The target is a DUF317 domain-containing protein from Streptomyces, possibly a single domain of it: MTVWWPLPKGLDAVLLPAGEWWDAVRVPAYLGEGVLTRLGSASGAVIRDPYGSRLYWLVEPESAQGWSFCEFAAVQVLGEASWVTVPPSSRLHPPGPHWAVPCTPAGSLTPTAALHAALHATITQNLGPRPRPAPPQQAAPSQTAPTQAAPSQERG

The starting design is a 93-residue minibinder: QRRRGGRAERFRRRLLKRYRKFTKGQAKIFKPFVKIFQRLQKEAEKEGKKNGENRGILSQLFYILQMMMDLMADIRNRFKRRLRRFLKKLEKQ

This is the structural model for those sequences.
Amino acid sequence: MTVWWPLPKGLDAVLLPAGEWWDAVRVPAYLGEGVLTRLGSASGAVIRDPYGSRLYWLVEPESAQGWSFCEFAAVQVLGEASWVTVPPSSRLHPPGPHWAVPCTPAGSLTPTAALHAALHATITQNLGPRPRPAPPQQAAPSQTAPTQAAPSQERG
Amino acid sequence: QRRRGGRAERFRRRLLKRYRKFTKGQAKIFKPFVKIFQRLQKEAEKEGKKNGENRGILSQLFYILQMMMDLMADIRNRFKRRLRRFLKKLEKQ
């Protein structure tokens, strides 16, 4: 497959500079998987890096530079002076970096506004006003789950 | 009033242009290290049968280099964001 930028074709991943053909938007995987689902077929190419637990969307250079997400979302726009490990086009599965959404000749880039909206919605859903966690509301110091809970419950 | 807007816009463009020039300077600093790392990574792959420990160590070093470059990008993005907010305040004045 031929695209308009130097997508690696061999067997090895290549470090390519962001800012030349595209910028990359790096998203933590727990948010990024939700973003993938929201975008569906509107997504362009996406690199999944299981080692860092991150997804990378390719976008038009400079188009995401004005974004303002909360710091805890850990969304980072990578442009000039950043490099991205780009897997070869044939690498669709782990281990290591691979394409979660493969490149196409016309569809390597994700529309920046669509990515922003999907990120905003996903971040709001995951980091909105809800207080965390419901840990064991009580002091169940047991981390315990009583693995045996099942038997106990059975009495009920 | 609109003249202030035009002058503020030219000032904004000059500052962003200087920031971009600074970023290109950082890219020149990083590029040789990226090339050395890529060479080491390829050599480790060729020697993978002979020495699996070296491949593991080089994979960890590759990840650390990537993390360091990502941290520098985060610093640049935070600075750029503050600069844009500052310029936006000047535009409101």

The site consists mostly of strands and loops. Target L15 and W83 offer a hydrophobic surface to the binder's two helices, while target R26, D49 and T85 offer polar partners. The structures here are computed rather than measured, so every effect on binding is a prediction.

## Trial 1: Q38Y

Q: What does Q38Y do in the binder's first helix?

A: It is predicted to be harmless, with no gain. Binder Q38 hydrogen-bonds to the backbone of target L15, whereas tyrosine rests against target V14. The trade appears even, and the starting design remains the parent sequence.

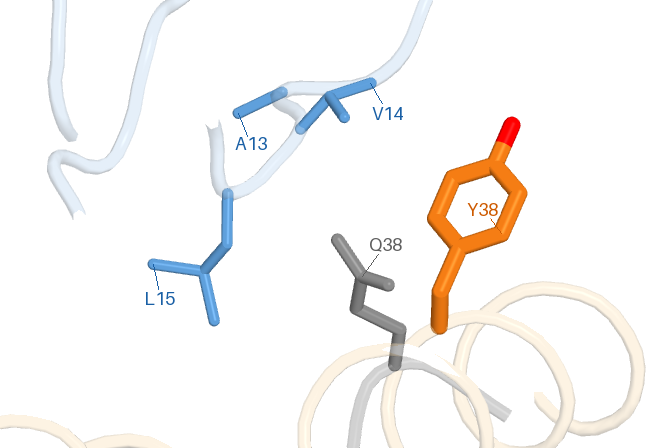
Q38Y is shown with the old side chain gray, the new one orange, and target A13, V14 and L15 blue. Only one of the repeated predictions is pictured each time, with dashes for its possible hydrogen bonds; a bond that most other predictions lack is treated as absent in the text.

## Trial 2: A27L

Q: How does A27L fare in the same helix?

A: The predicted effect is negative. Binder A27 sits against target A81, and with leucine the binder cannot be placed reliably. There may be little room beyond a methyl group, so alanine stays.

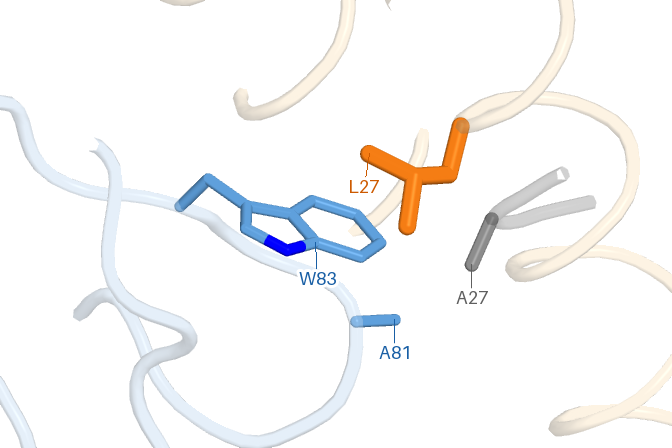
A27L is shown beside target A81 and W83.

## Trial 3: F62M+N77W

Q: What happens with F62M+N77W in the second helix?

A: The pair is predicted to be very helpful and becomes the parent sequence. Binder F62 contacts target L15 and T85, while methionine keeps only L15. Binder N77 hydrogen-bonds to the backbone of target V77, while tryptophan merely grazes target W67 and V75.

Elsewhere, binder Y63 gains hydrogen bonds to target D49 and the G52 backbone, and binder K24 and R76 lose contacts with target E80 and A81, respectively. Flexible methionine may let the helix settle differently, but neither change can be credited alone.

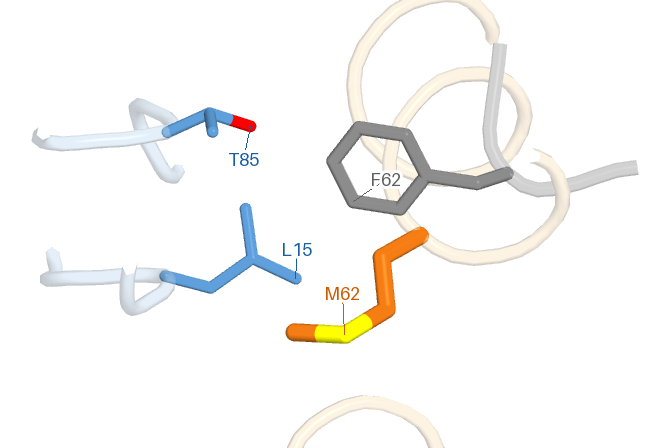
F62M is shown with target L15 and T85.

## Trial 4: Q41N+R82M

Q: What about Q41N+R82M, one change in each helix?

A: This is predicted to be harmful and is dropped. Binder Q41 hydrogen-bonds to the backbone of target A13, but the shorter asparagine touches target D12 instead. Methionine removes binder R82's salt bridge to target E71. Either loss could be responsible.

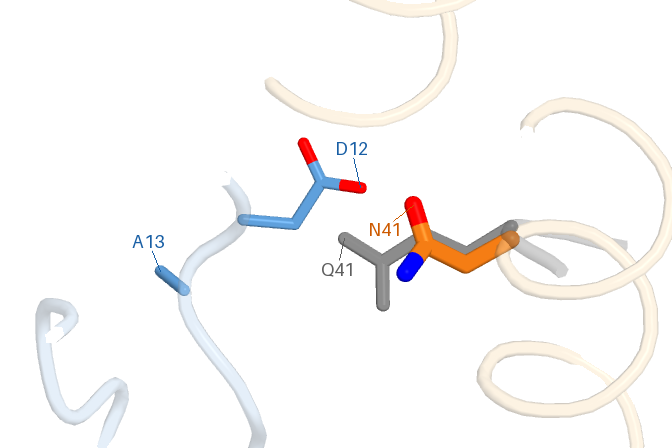
Q41N is shown near target D12 and A13.

## Trial 5: A27E+R78A

Q: How do the charge changes in A27E+R78A play out?

A: Their predicted effect is strongly negative, so the parent sequence stands. Binder E27 still touches target A81 but brings a like charge near target E80. Alanine removes binder R78's salt bridge to target E71. Repulsion and lost attraction may together outweigh new salt bridges from binder D70 and D74 to target R54 and R26.

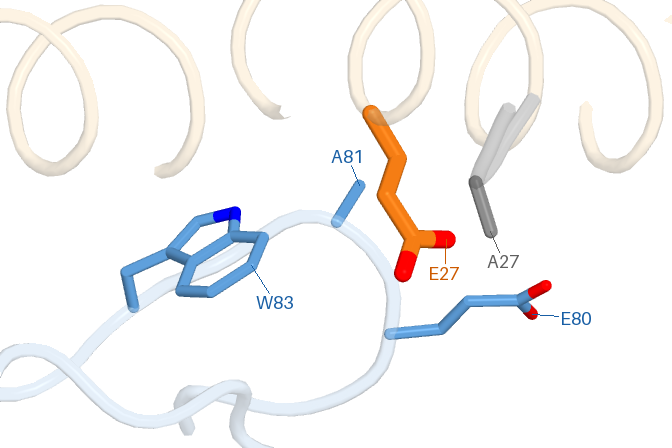
A27E is shown with target E80, A81 and W83.

## Trial 6: Q60M

Q: Does Q60M, in the second helix, make a difference?

A: It is predicted to be neutral and is not kept. Neither side chain holds a steady contact with the target. New contacts elsewhere, including binder M69 against target L15, bring no clear benefit.

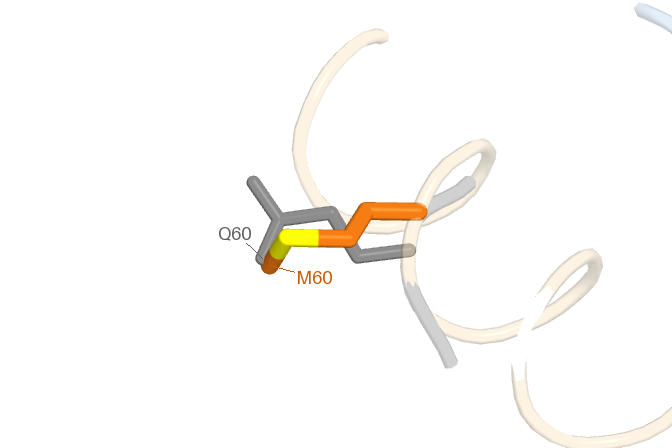
Q60M is shown with the old binder laid onto the new pose and no target residue close enough to draw.

## Trial 7: A73I

Q: What follows from A73I, further along that helix?

A: The change is predicted to be helpful and joins the parent sequence. Binder A73 scarcely reaches target L78 and S82, whereas isoleucine nestles against L78, plausibly filling a hydrophobic gap.

The binder also shifts. Its A27 reaches target W83 and its M62 reaches target A13 and T85, while contacts with target E80 and the hydrogen bond from binder Y63 to target D49 disappear.

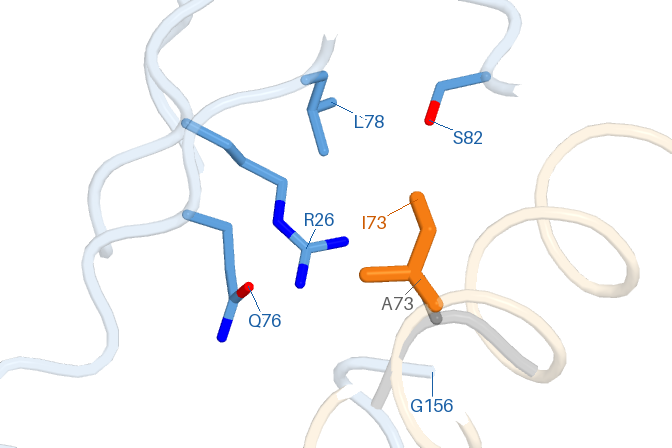
A73I is shown among target R26, Q76, L78, S82 and G156, with the old binder laid onto the new pose.

## Trial 8: R18E+D74N

Q: Where does R18E+D74N lead?

A: It is predicted to be very harmful and is discarded. Binder position 18 has no steady target contact either way. Binder D74 touches target G156, while asparagine hydrogen-bonds to target Q76. The pose moves, and binder Q66 loses its hydrogen bond to target D49. Removing a negative charge near target R26 might contribute, but the two changes cannot be separated.

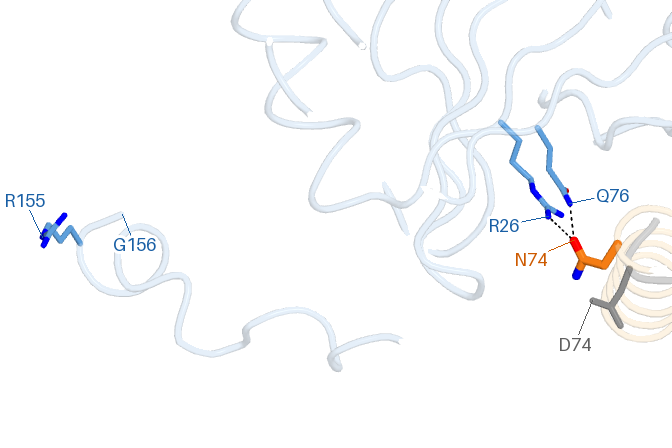
D74N is shown with target R26, Q76, R155 and G156.

## Trial 9: A27K

Q: And a positive charge in the first helix, through A27K?

A: The predicted effect is strongly negative. Binder A27 now lies against target A81 and W83, and lysine leaves no dependable pose. Since leucine also fares poorly, size is a likelier explanation than charge alone. Alanine stays.

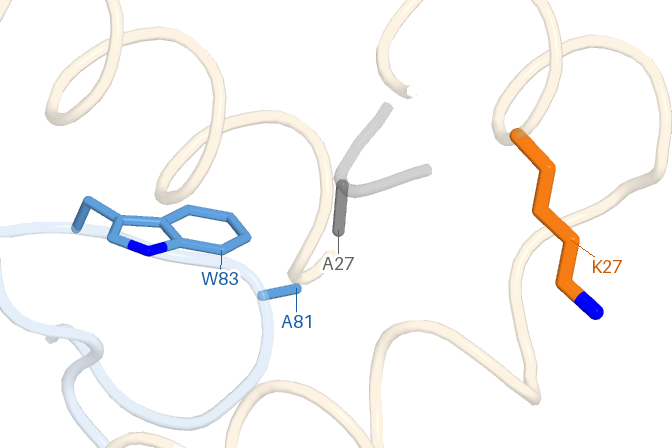
A27K is shown by target A81 and W83, with the variant laid onto the earlier design's pose.

## Trial 10: V34L+R84N

Q: What comes of V34L+R84N?

A: The pair is predicted to be harmless but no better, leaving the parent sequence unchanged. Leucine keeps binder V34's contacts with target L15 and W83, and asparagine gives up only binder R84's glancing touch on target E71. As the pose shifts, binder Q38 and Q41 lose their hydrogen bonds to the target backbone, suggesting that these are dispensable here.

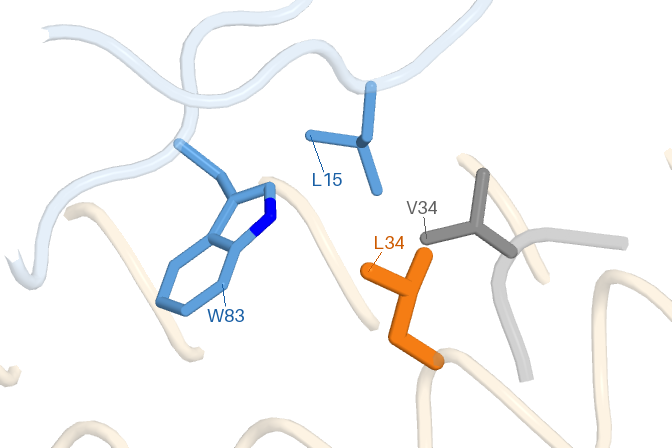
V34L is shown with target L15 and W83.

## Trial 11: R18E+R78L

Q: What if two arginines change, as in R18E+R78L?

A: This is predicted to be very harmful and is not kept. Binder R18 has no steady target partner, binder R78 only brushes target Q153, and neither replacement makes lasting contact. These contacts do not explain the result, although the pose shifts and binder Q66 again lets go of target D49. R18E is shared with trial 8 but is not tested alone.

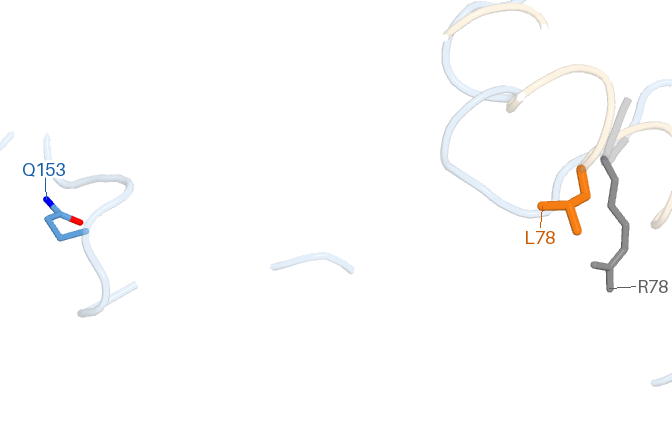
R78L is shown near target Q153.

## Trial 12: D74N+F79Y

Q: How does the second helix take D74N+F79Y?

A: The predicted effect is strongly negative, and both changes are dropped. In the parent sequence, D74 touches target G156 and F79 has no steady target contact. The variant's placement is too uncertain to read new contacts. Together with trial 8, this casts suspicion on D74N without isolating it.

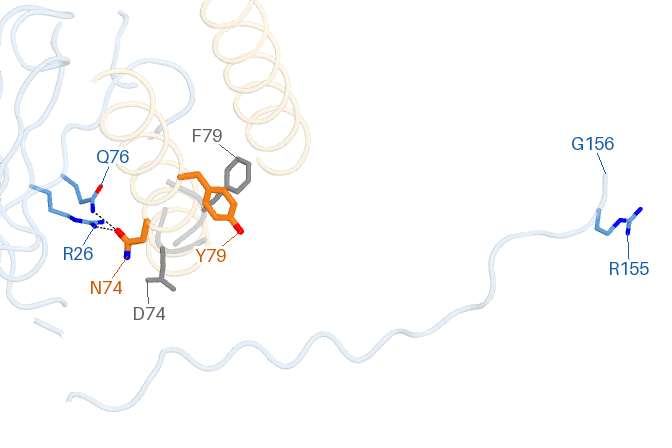
D74N+F79Y is shown with target R26, Q76, R155 and G156.

## Trial 13: W77D

Q: What does W77D, an acid in place of an aromatic ring, do?

A: It is predicted to be very harmful, so tryptophan stays. Both residues contact target Q76, but with aspartate the pose shifts, parting binder F30 from target W83 and binder M69 from target S82. The broad ring may help seat the helix, or a negative charge may be unwelcome near target E71.

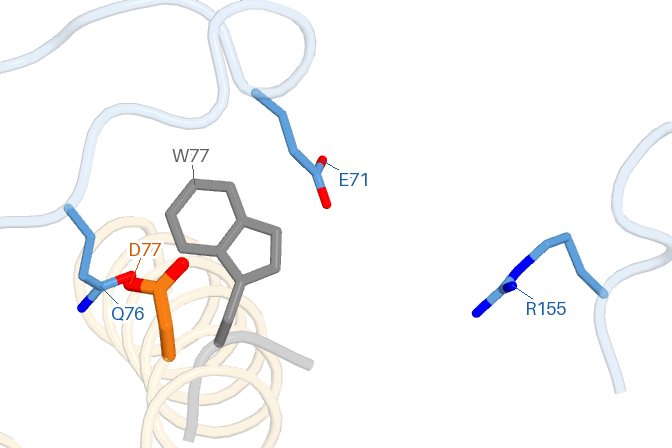
W77D is shown with target E71, Q76 and R155.

## Trial 14: Q66E

Q: Q66E keeps the shape and adds a charge, so what happens?

A: Its predicted effect is strongly negative, and glutamine is retained. Binder Q66 hydrogen-bonds to target D49 and T85, while glutamate yields no trustworthy pose. Charged glutamate cannot donate a hydrogen bond and probably repels D49.

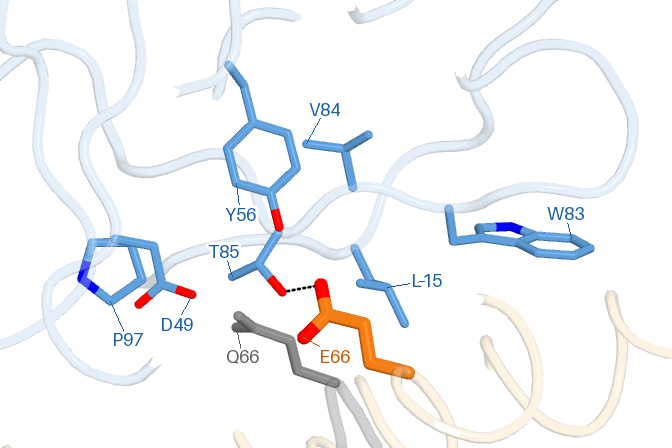
Q66E is shown amid target residues including D49, Y56, W83 and T85.

## Trial 15: F30M+M62F

Q: What is the effect of F30M+M62F, which restores the starting residue at binder position 62?

A: The pair is predicted to be very harmful and is set aside. Methionine keeps binder F30's contact with target W83. Phenylalanine keeps binder M62's contacts with target A13, L15 and T85 but loses V14, and the pose shifts. Side-chain shape may matter beyond hydrophobicity, at either position or both.

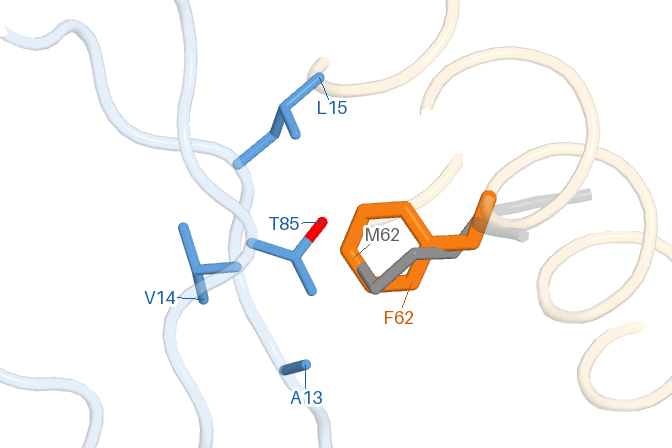
M62F is shown with target A13, V14, L15 and T85.

## Trial 16: K88D+K89Q

Q: What does K88D+K89Q do near the binder's C-terminus?

A: It is predicted to be neutral and is not adopted. Neither position steadily contacts the target before or after, which probably explains the tolerance.

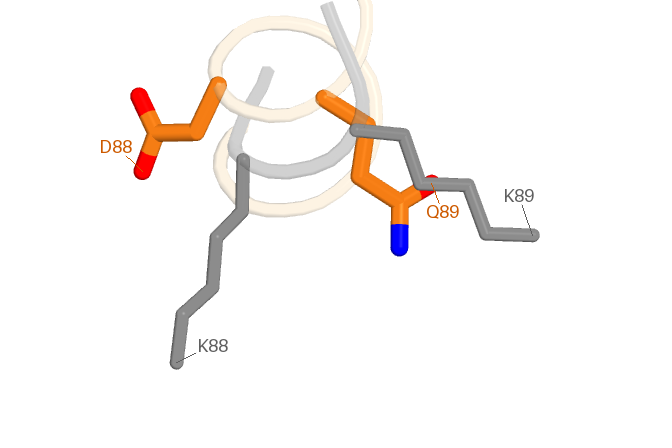
K88D+K89Q is shown with no target residue close enough to draw.

## What the target wants

The best design carries F62M+A73I+N77W, has a confidently modeled interface, and is predicted to be far better than the start: QRRRGGRAERFRRRLLKRYRKFTKGQAKIFKPFVKIFQRLQKEAEKEGKKNGENRGILSQLMYILQMMMDLMIDIRWRFKRRLRRFLKKLEKQ

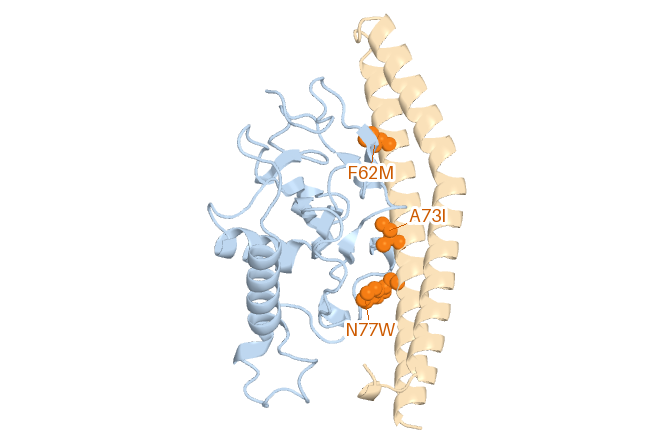
The whole final complex is shown with the target pale blue, the binder pale orange, and side chains that differ from the start as orange spheres.

The predictions favor hydrophobic cover for target L15 and W83, supplied by binder F30, V34, M62, L65 and M69, with leucine also tolerated at 34. They favor a small residue at binder position 27, a branched hydrophobic one at 73 against target L78, and tryptophan over aspartate at 77.

Among polar contacts, they favor a neutral amide at binder position 66 for target D49 and T85. The best model also pairs acidic binder D70 with target R26 and R54, and basic binder R81 with target E71.

They argue against long side chains at binder position 27 and acids at 66 or 77. Keeping binder R18, D74 and R78 looks prudent, though that evidence comes only from paired changes. Binder positions 38, 60, 84, 88 and 89 appear more forgiving.